# Fitting a nanobody to a helical face of TrmB

A tryptophan sits on one helix of the sugar-specific transcriptional regulator TrmB from Halolamina, with a phenylalanine, a glutamate and two arginines close by. This mix of rings and charges was the site for a nanobody design. All structures and outcomes here were computed, with binding assessed from models of the complex and never measured.

Target sequence: MSMAHDPRGPSNIEPEVFEALWRLYRSGETDLLDGGVPTPRLARELGRTRKTVYGVLQRLEAQGVVTQVHGAAPENYRARLSWAPVALLNGGEER

Starting nanobody: EVQLVESGGGVVQPGGSLRLSCVASRIDVSRSAMAWYRQTPGNQRDWLATIFPSGSTYYADSVKGRFTVSRDNAKNTVYLQMNSLRPEDTALYYCRDFYHDYWGQGTLVTVSS

Computed backbone of the complex, before any changes:
């Protein structure tokens, strides 16, 4: 049977970027103040350019599976946006 | 059309076990990020576990050590093995495909003595 009717199958780097984001976010390699994982960190993790990784993140954001969140850069405390998996926001939090 | 069909729910005593199945059609589960969620009446769906194409798995703290997500690529099926079940695990359980934003219809698990 042809795969012609599965136009959104993960045949590219999207799964790698999503898993790296998930892994780094869960491990706490995130910006301060409930921030996410910045694009440069993901690019280093994957050995890819920041431009390529950002493009993938934008596509995943359009699909509703990742989003940008506010936080503070740990190196200078400046506010910035960074990435988080939507599934891990507000879900499963123990207080 | 893409479909996700959950099954394996039922009534089980506390401390018991169940294995849920999610059979997918028209997508390849081995190339997608697949997840399990659950929902109780009046609440949002809670994420429980995810399996990535790499085979890596991740769990919510509430189920880590008790639940295991896995897949059988030949059957295009994702599983949730649930052990040491508790009354608070009573819920409607859903399978999700992150890349195609599809959900199944759910399978009911009731943990009751």
């Amino acid at each position: 049977m042809s795969m012609a009717h599965d136009p959104r199958g993960p045949s590219n780097i999207e799964p790698e970027v999503f898993e790296a984001l998930w892994r780094l976010y869960r491990s706490g390699e995130t910006d301060l103040l409930d921030g996410g994982v910045p694009t440069p960190r993901l690019a280093r993790e994957l050995g890819r350019t920041r431009k390529t990784v950002y493009g993938v993140l934008q596509r995943l954001e359009a699909q509703g599976v990742v989003t940008q969140v506010h936080g503070a850069a740990p190196e200078n405390y400046r506010a910035r946006l960074s990435w988080a998996p939507v599934a891990l926001l507000n879900g499963g939090e123990e207080r | 059309e893409v479909q996700l069909v959950e099954s394996g729910g039922g009534v089980v005593q506390p401390g018991g076990s169940l294995r849920l199945s999610c059979v997918a059609s028209r997508i390849d589960v081995s190339r997608s990020a697949m997840a399990w969620y659950r929902q109780t009446p009046g609440n949002q769906r809670d994420w429980l576990a995810t399996i990535f194409p790499s085979g890596s798995t991740y769990y919510a703290d509430s189920v880590k050590g008790r639940f295991t997500v896995s897949r059988d690529n030949a059957k295009n099926t994702v599983y949730l093995q649930m052990n040491s079940l508790r009354p608070e695990d009573t819920a409607l359980y859903y399978c999700r495909d992150f890349y195609h934003d599809y959900w199944g219809q759910g399978t009911l698990v009731t943990v009751s003595s």

Numbering runs sequentially along each chain, without an antibody scheme. At the start, the nanobody's CDR2 and CDR3 loops gathered around the target's Phe18, Glu19 and Trp22, while its framework Trp47 lay against the target's Trp22, Arg26 and Leu88. Each candidate carried swaps in the nanobody and was compared with the parent, the best design up to that point.

## 1. Tyr99 to Phe

Swapping CDR3's Tyr99 to Phe gave a far better predicted binder, which became the parent. Both rings touched the target's Pro15 and Phe18, but Phe reached Leu60 in place of Pro10. These nonpolar neighbours probably suited a ring with no hydroxyl to satisfy.

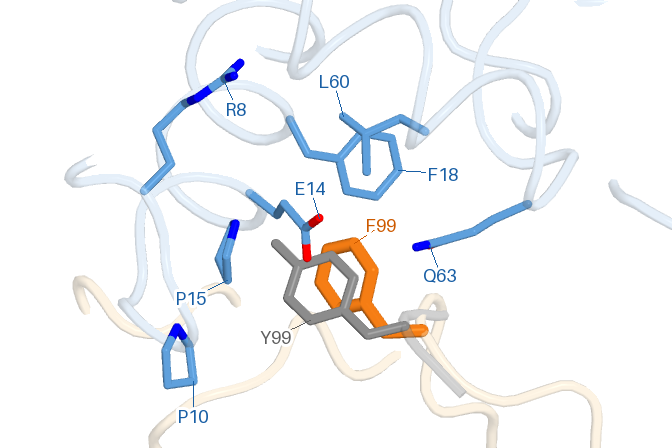
Tyr99 to Phe, old side chain in gray and new in orange, with target residues including Pro10, Pro15, Phe18 and Leu60 in blue. Only one of the repeated predictions is pictured each time, with dashes for its possible hydrogen bonds; some don't hold up in repeat predictions, and the text doesn't count them.

## 2. Tyr59 to His

Changing Tyr59 to His in CDR2 left the prediction about level, and the parent stayed. Both residues hydrogen-bonded to the target's Arg26 through their backbone, which likely explains why the side chain mattered little.

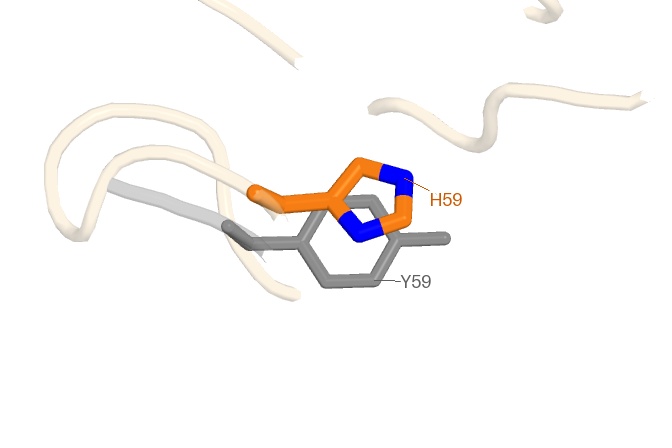
Tyr59 to His, with no target residue near enough to be drawn.

## 3. Tyr58 to Asp

With CDR2's Tyr58 changed to Asp, the modelled interface improved, and the swap was kept. Tyr had rested against the target's Trp22 and Arg23. Asp still touched Trp22, added a hydrogen bond to it and formed a salt bridge with Arg26. That pairing apparently outweighed the loss of the nanobody's Ser56 hydrogen bond to target Glu19.

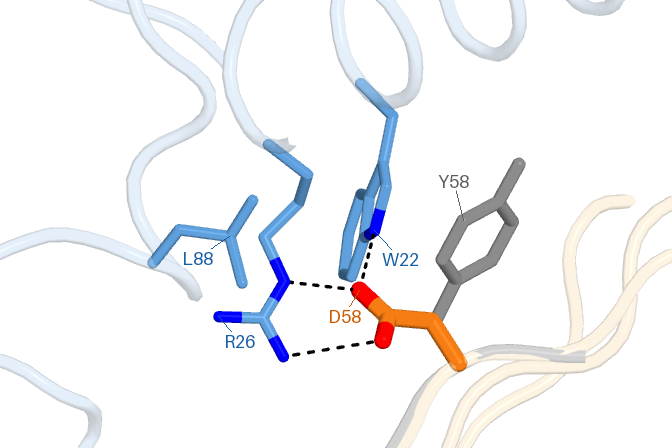
Tyr58 to Asp near target Trp22, Arg26 and Leu88, with the old binder laid onto the new pose.

## 4. Phe52 to Arg

Phe52 to Arg, in CDR2, came out far behind in the prediction. Phe had nestled against the target's Phe18, Glu19 and Trp22. With Arg, no reliable placement of the nanobody emerged, so any explanation is tentative, but a flexible, charged chain may be a poor substitute for a ring here.

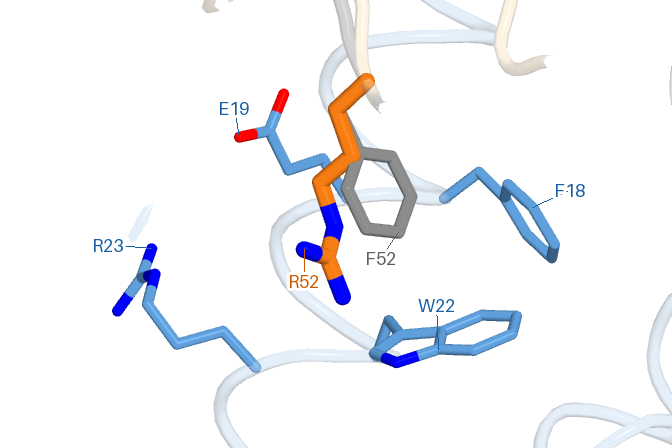
Phe52 to Arg, laid onto the earlier design's pose beside target Phe18, Glu19, Trp22 and Arg23.

## 5. Phe98 to Glu

The modelled interface deteriorated sharply when CDR3's Phe98 became Glu. Phe had touched the target's Phe18, Trp22, Val65 and Ala87, whereas Glu kept only Phe18. A carboxylate is costly to bury in such greasy surroundings, and a new hydrogen bond from the nanobody's Ser56 to target Arg23 evidently did not compensate.

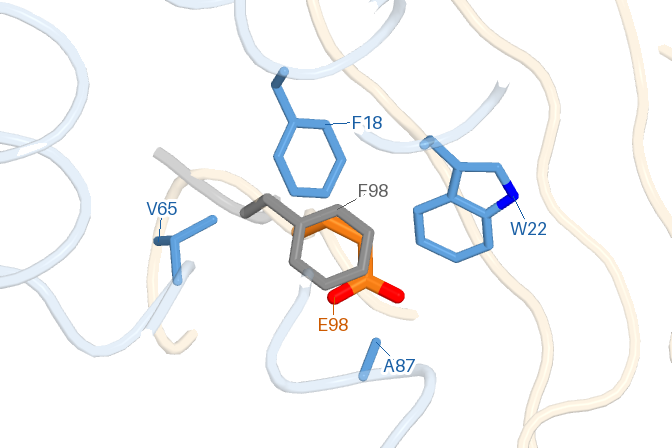
Phe98 to Glu among target Phe18, Trp22, Val65 and Ala87.

## 6. Arg31 to Gln and Ser56 to Tyr

Pairing Arg31 to Gln in CDR1 with Ser56 to Tyr in CDR2 made little predicted difference, so neither was kept. Arg31 had touched the target's Pro7 and Arg8, bringing like charges together, while Gln only grazed Asn12 and Pro15. Position 56 traded a faint contact with target Glu19 for packing against Arg23. The effects may have been small or may have cancelled.

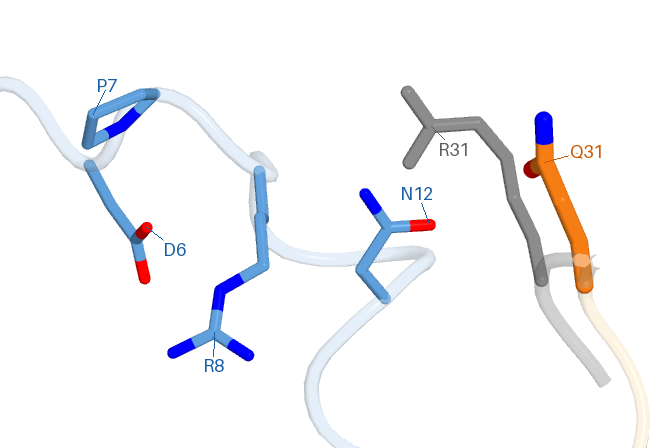
Arg31 to Gln near target Asp6, Pro7, Arg8 and Asn12.

## 7. Ser54 to Trp

Replacing CDR2's Ser54 with Trp produced a much poorer predicted binder. Ser had hydrogen-bonded to the target's Glu19. Trp spread across Pro7, Arg8, Pro15, Glu16 and Glu19 but lost that bond, suggesting that a well-placed hydroxyl was worth more than added bulk.

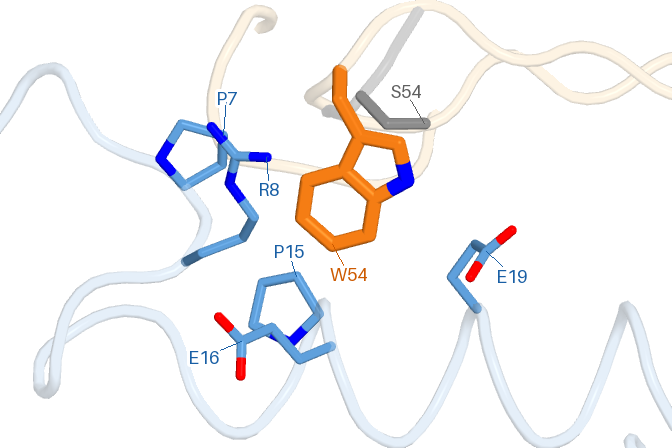
Ser54 to Trp near target Pro7, Arg8, Pro15, Glu16 and Glu19, with the old binder laid onto the new pose.

## 8. Phe52 to Tyr

Phe52 to Tyr fell far behind the parent in the prediction. The ring still met the target's Phe18, Glu19 and Trp22, but the nanobody's Thr50 and Asp58 no longer lay snugly against Trp22. The extra hydroxyl may have disturbed the fit around that tryptophan.

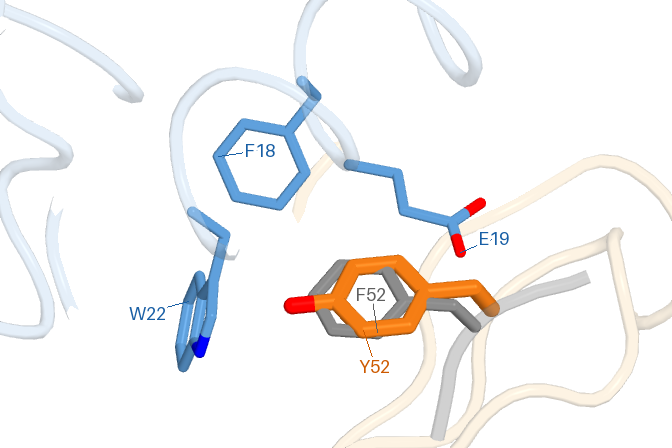
Phe52 to Tyr beside target Phe18, Glu19 and Trp22.

## 9. Thr50 to Val and Arg96 to Glu

Together, Thr50 to Val in CDR2 and Arg96 to Glu in CDR3 made a poorer predicted binder. Val touched the target's Trp22 as Thr had. Arg96 had only brushed target Val65, while Glu formed a salt bridge with target Arg95, and the nanobody's Ser56 regained its bond to Glu19. These contacts do not explain the decline or show which swap caused it.

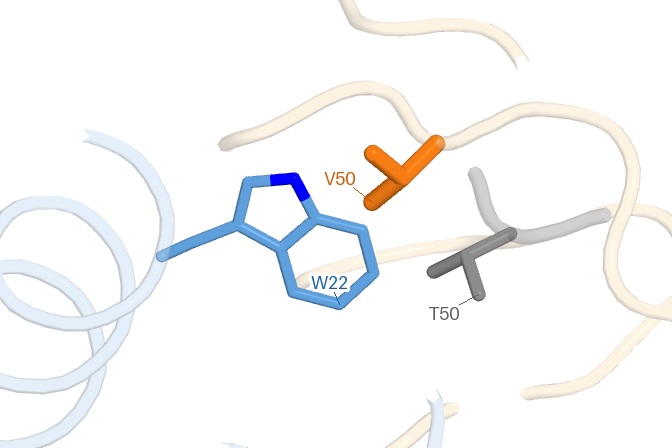
Thr50 to Val next to target Trp22.

## 10. Phe98 to Leu and Asp101 to Asn

Two CDR3 swaps, Phe98 to Leu and Asp101 to Asn, came out ahead in the prediction and were both carried forward. Leu kept the target's Phe18, Trp22 and Ala87 but let go of Val65. Position 101 had no stable target contact before or after.

The pose shifted, and the nanobody's Phe99 left target Leu60. Framework Tyr37 now hydrogen-bonded to the backbone of target Ala87 and touched Gly92, while framework Gln44 met target Asn90. This added footing may explain the gain, though neither swap can be credited alone.

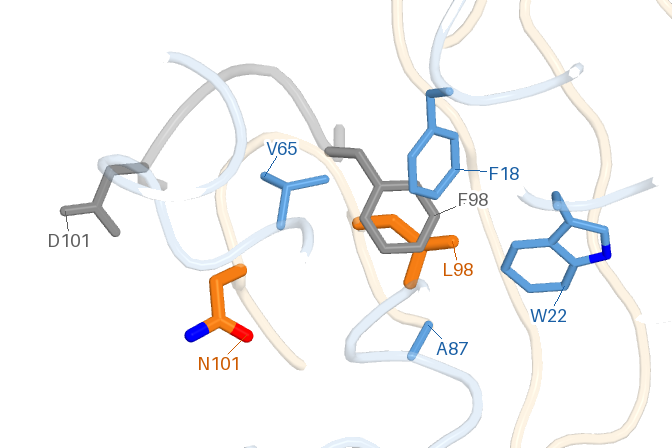
Phe98 to Leu and Asp101 to Asn, with target Phe18, Trp22, Val65 and Ala87.

## 11. Asp58 to Ile

Asp58 to Ile caused a large deterioration in the modelled interface. Ile touched the target's Trp22 and Arg23 but could supply neither Asp's hydrogen bond to Trp22 nor its salt bridge with Arg26. The nanobody also lost the Tyr59 backbone bond to Arg26, and its Arg96 and Leu98 stopped packing against target Gly92 and Ala87, respectively. The carboxylate seems to have steadied more than its own corner.

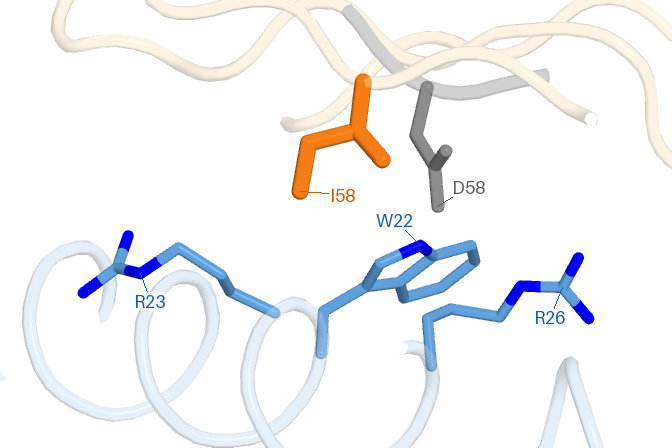
Asp58 to Ile near target Trp22, Arg23 and Arg26.

## 12. Phe52 to Pro and Ser54 to Glu

The candidate combining Phe52 to Pro with Ser54 to Glu was a far poorer predicted binder. Pro touched only the target's Glu19, giving up Phe18 and Trp22. Glu54 bonded to Glu19 through its backbone but brought a like charge with it. The nanobody's Ser56 bond to Glu19 and Leu98 contact with Phe18 also vanished. Either swap could have contributed.

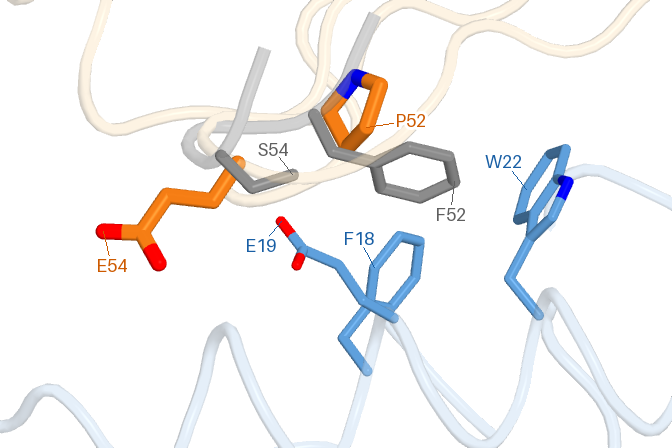
Phe52 to Pro and Ser54 to Glu, with target Phe18, Glu19 and Trp22.

## 13. Pro53 to Thr and Leu98 to Tyr

Pro53 to Thr in CDR2, alongside Leu98 to Tyr, came out behind in the prediction. Thr preserved the contact with target Pro15, and Tyr added Val65 to Leu's partners. The pose moved, however: the nanobody's Tyr37 and Gln44 left target Ala87, Gly92 and Asn90 and, with Arg45, engaged Glu94. That arrangement may be less favorable, but the swaps were not tested separately.

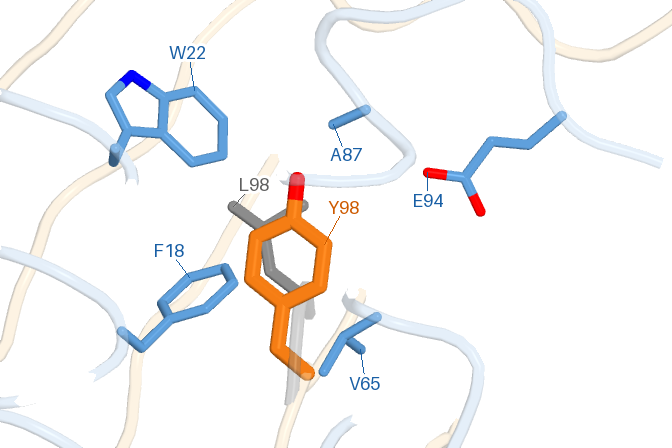
Leu98 to Tyr with target Phe18, Trp22, Val65, Ala87 and Glu94.

## 14. Phe52 to Thr and Ser54 to Ala

With Phe52 to Thr and Ser54 to Ala, the modelled interface deteriorated badly. Thr hydrogen-bonded to the target's Glu19 but reached neither Phe18 nor Trp22, and Ala, lacking Ser's hydroxyl, merely skimmed Glu19. The nanobody again lost Ser56's bond to Glu19 and Leu98's contact with Phe18. Thr's new bond apparently could not cover these combined losses.

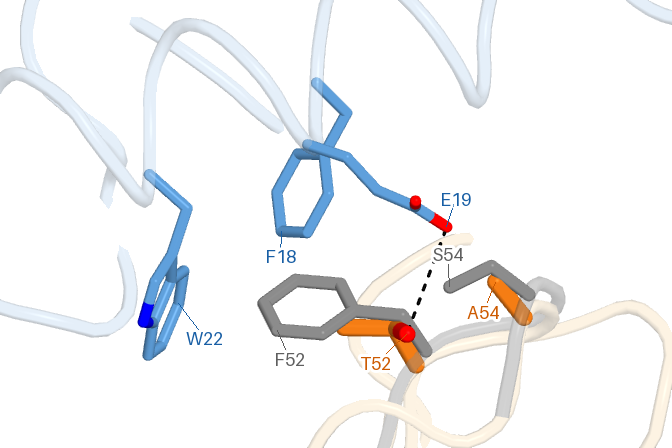
Phe52 to Thr and Ser54 to Ala, with target Phe18, Glu19 and Trp22.

## 15. Arg96 to Glu

On its own, Arg96 to Glu gave a poorer predicted binder. In this parent, Arg lay against the target's Gly92 and hydrogen-bonded to its backbone. Glu, whose carboxylate cannot donate such a bond, found no lasting partner. The nanobody's Tyr37 also left Gly92, although its Phe99 picked up target Val65.

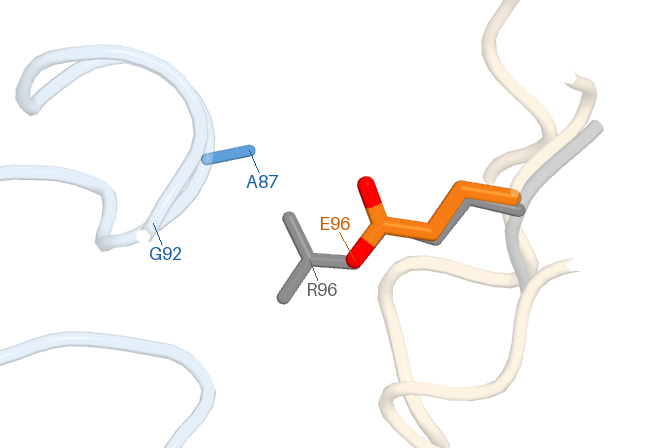
Arg96 to Glu near target Ala87 and Gly92.

## 16. Phe52 to Tyr

Phe52 to Tyr, now made in the Leu98 and Asn101 parent, came out far behind in the prediction. Tyr kept Phe's contacts with target Phe18, Glu19 and Trp22 and even hydrogen-bonded to Trp22, while the nanobody's Tyr37 lost target Gly92. The contacts do not readily account for so large a drop.

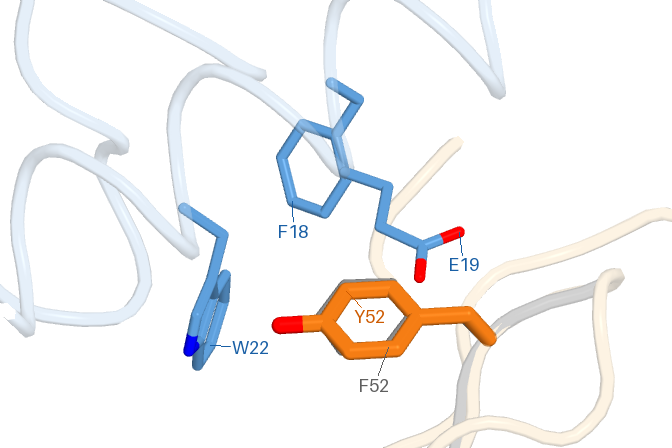
Phe52 to Tyr with target Phe18, Glu19 and Trp22.

## 17. Arg96 to Asn

The modelled interface deteriorated with Arg96 to Asn. Arg's hold on target Gly92 disappeared without replacement, as did the nanobody's Tyr37 and Gln44 contacts with Ala87, Gly92 and Asn90. Since a neutral residue fell short as well as an acidic one, Arg's long reach and hydrogen-bond donors probably mattered.

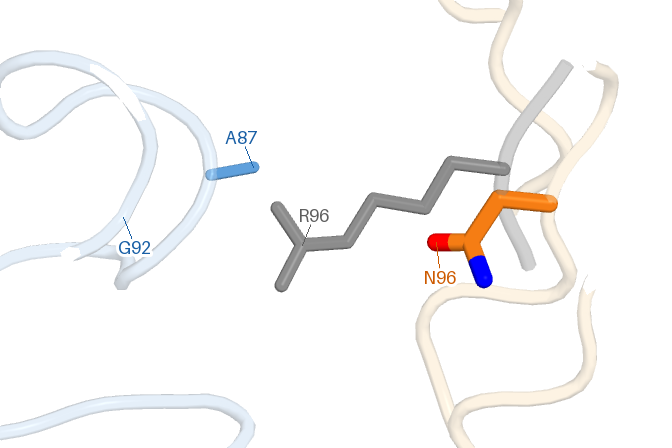
Arg96 to Asn near target Ala87 and Gly92.

## The resulting design

Candidate 10 was the best overall, carrying Tyr58 to Asp, Phe98 to Leu, Tyr99 to Phe and Asp101 to Asn. It was a far better predicted binder than the starting nanobody, with a confidently modelled interface.

Final nanobody: EVQLVESGGGVVQPGGSLRLSCVASRIDVSRSAMAWYRQTPGNQRDWLATIFPSGSTDYADSVKGRFTVSRDNAKNTVYLQMNSLRPEDTALYYCRDLFHNYWGQGTLVTVSS

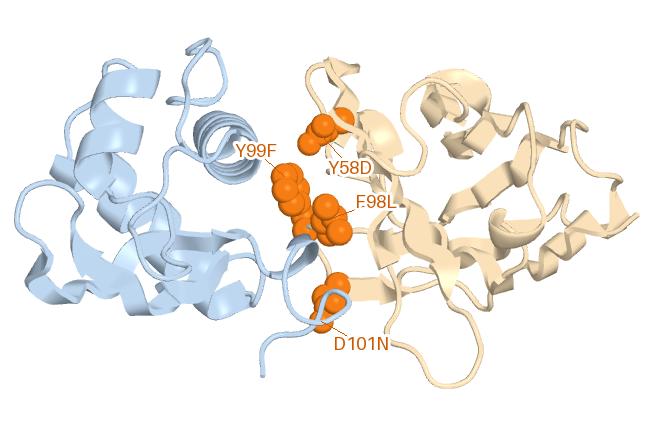
The whole final complex, target in pale blue and nanobody in pale orange, with side chains that differ from the start as orange spheres.

## What this target wants

The predictions favor nonpolar side chains around the target's Phe18 and Trp22. On the nanobody, that means Phe at 52, Phe at 99 reaching toward target Pro15, and a hydrophobic residue at 98, where Leu did best in the company of Asn101.

Around that core, they favor specific polar partners: Ser54 for the target's Glu19, Asp58 for its Trp22 and Arg26, and Arg96 for the backbone of its Gly92. The nanobody's framework adds support through Trp47, Tyr37 and Gln44.

The models argue against replacing Phe52, even with Tyr, and against an acid at 98, a bulky ring at 54, a purely hydrophobic residue at 58, or a shorter side chain at 96. Touching more of the target did not reliably help, and the predictions favor matching each side chain to the chemistry it faces.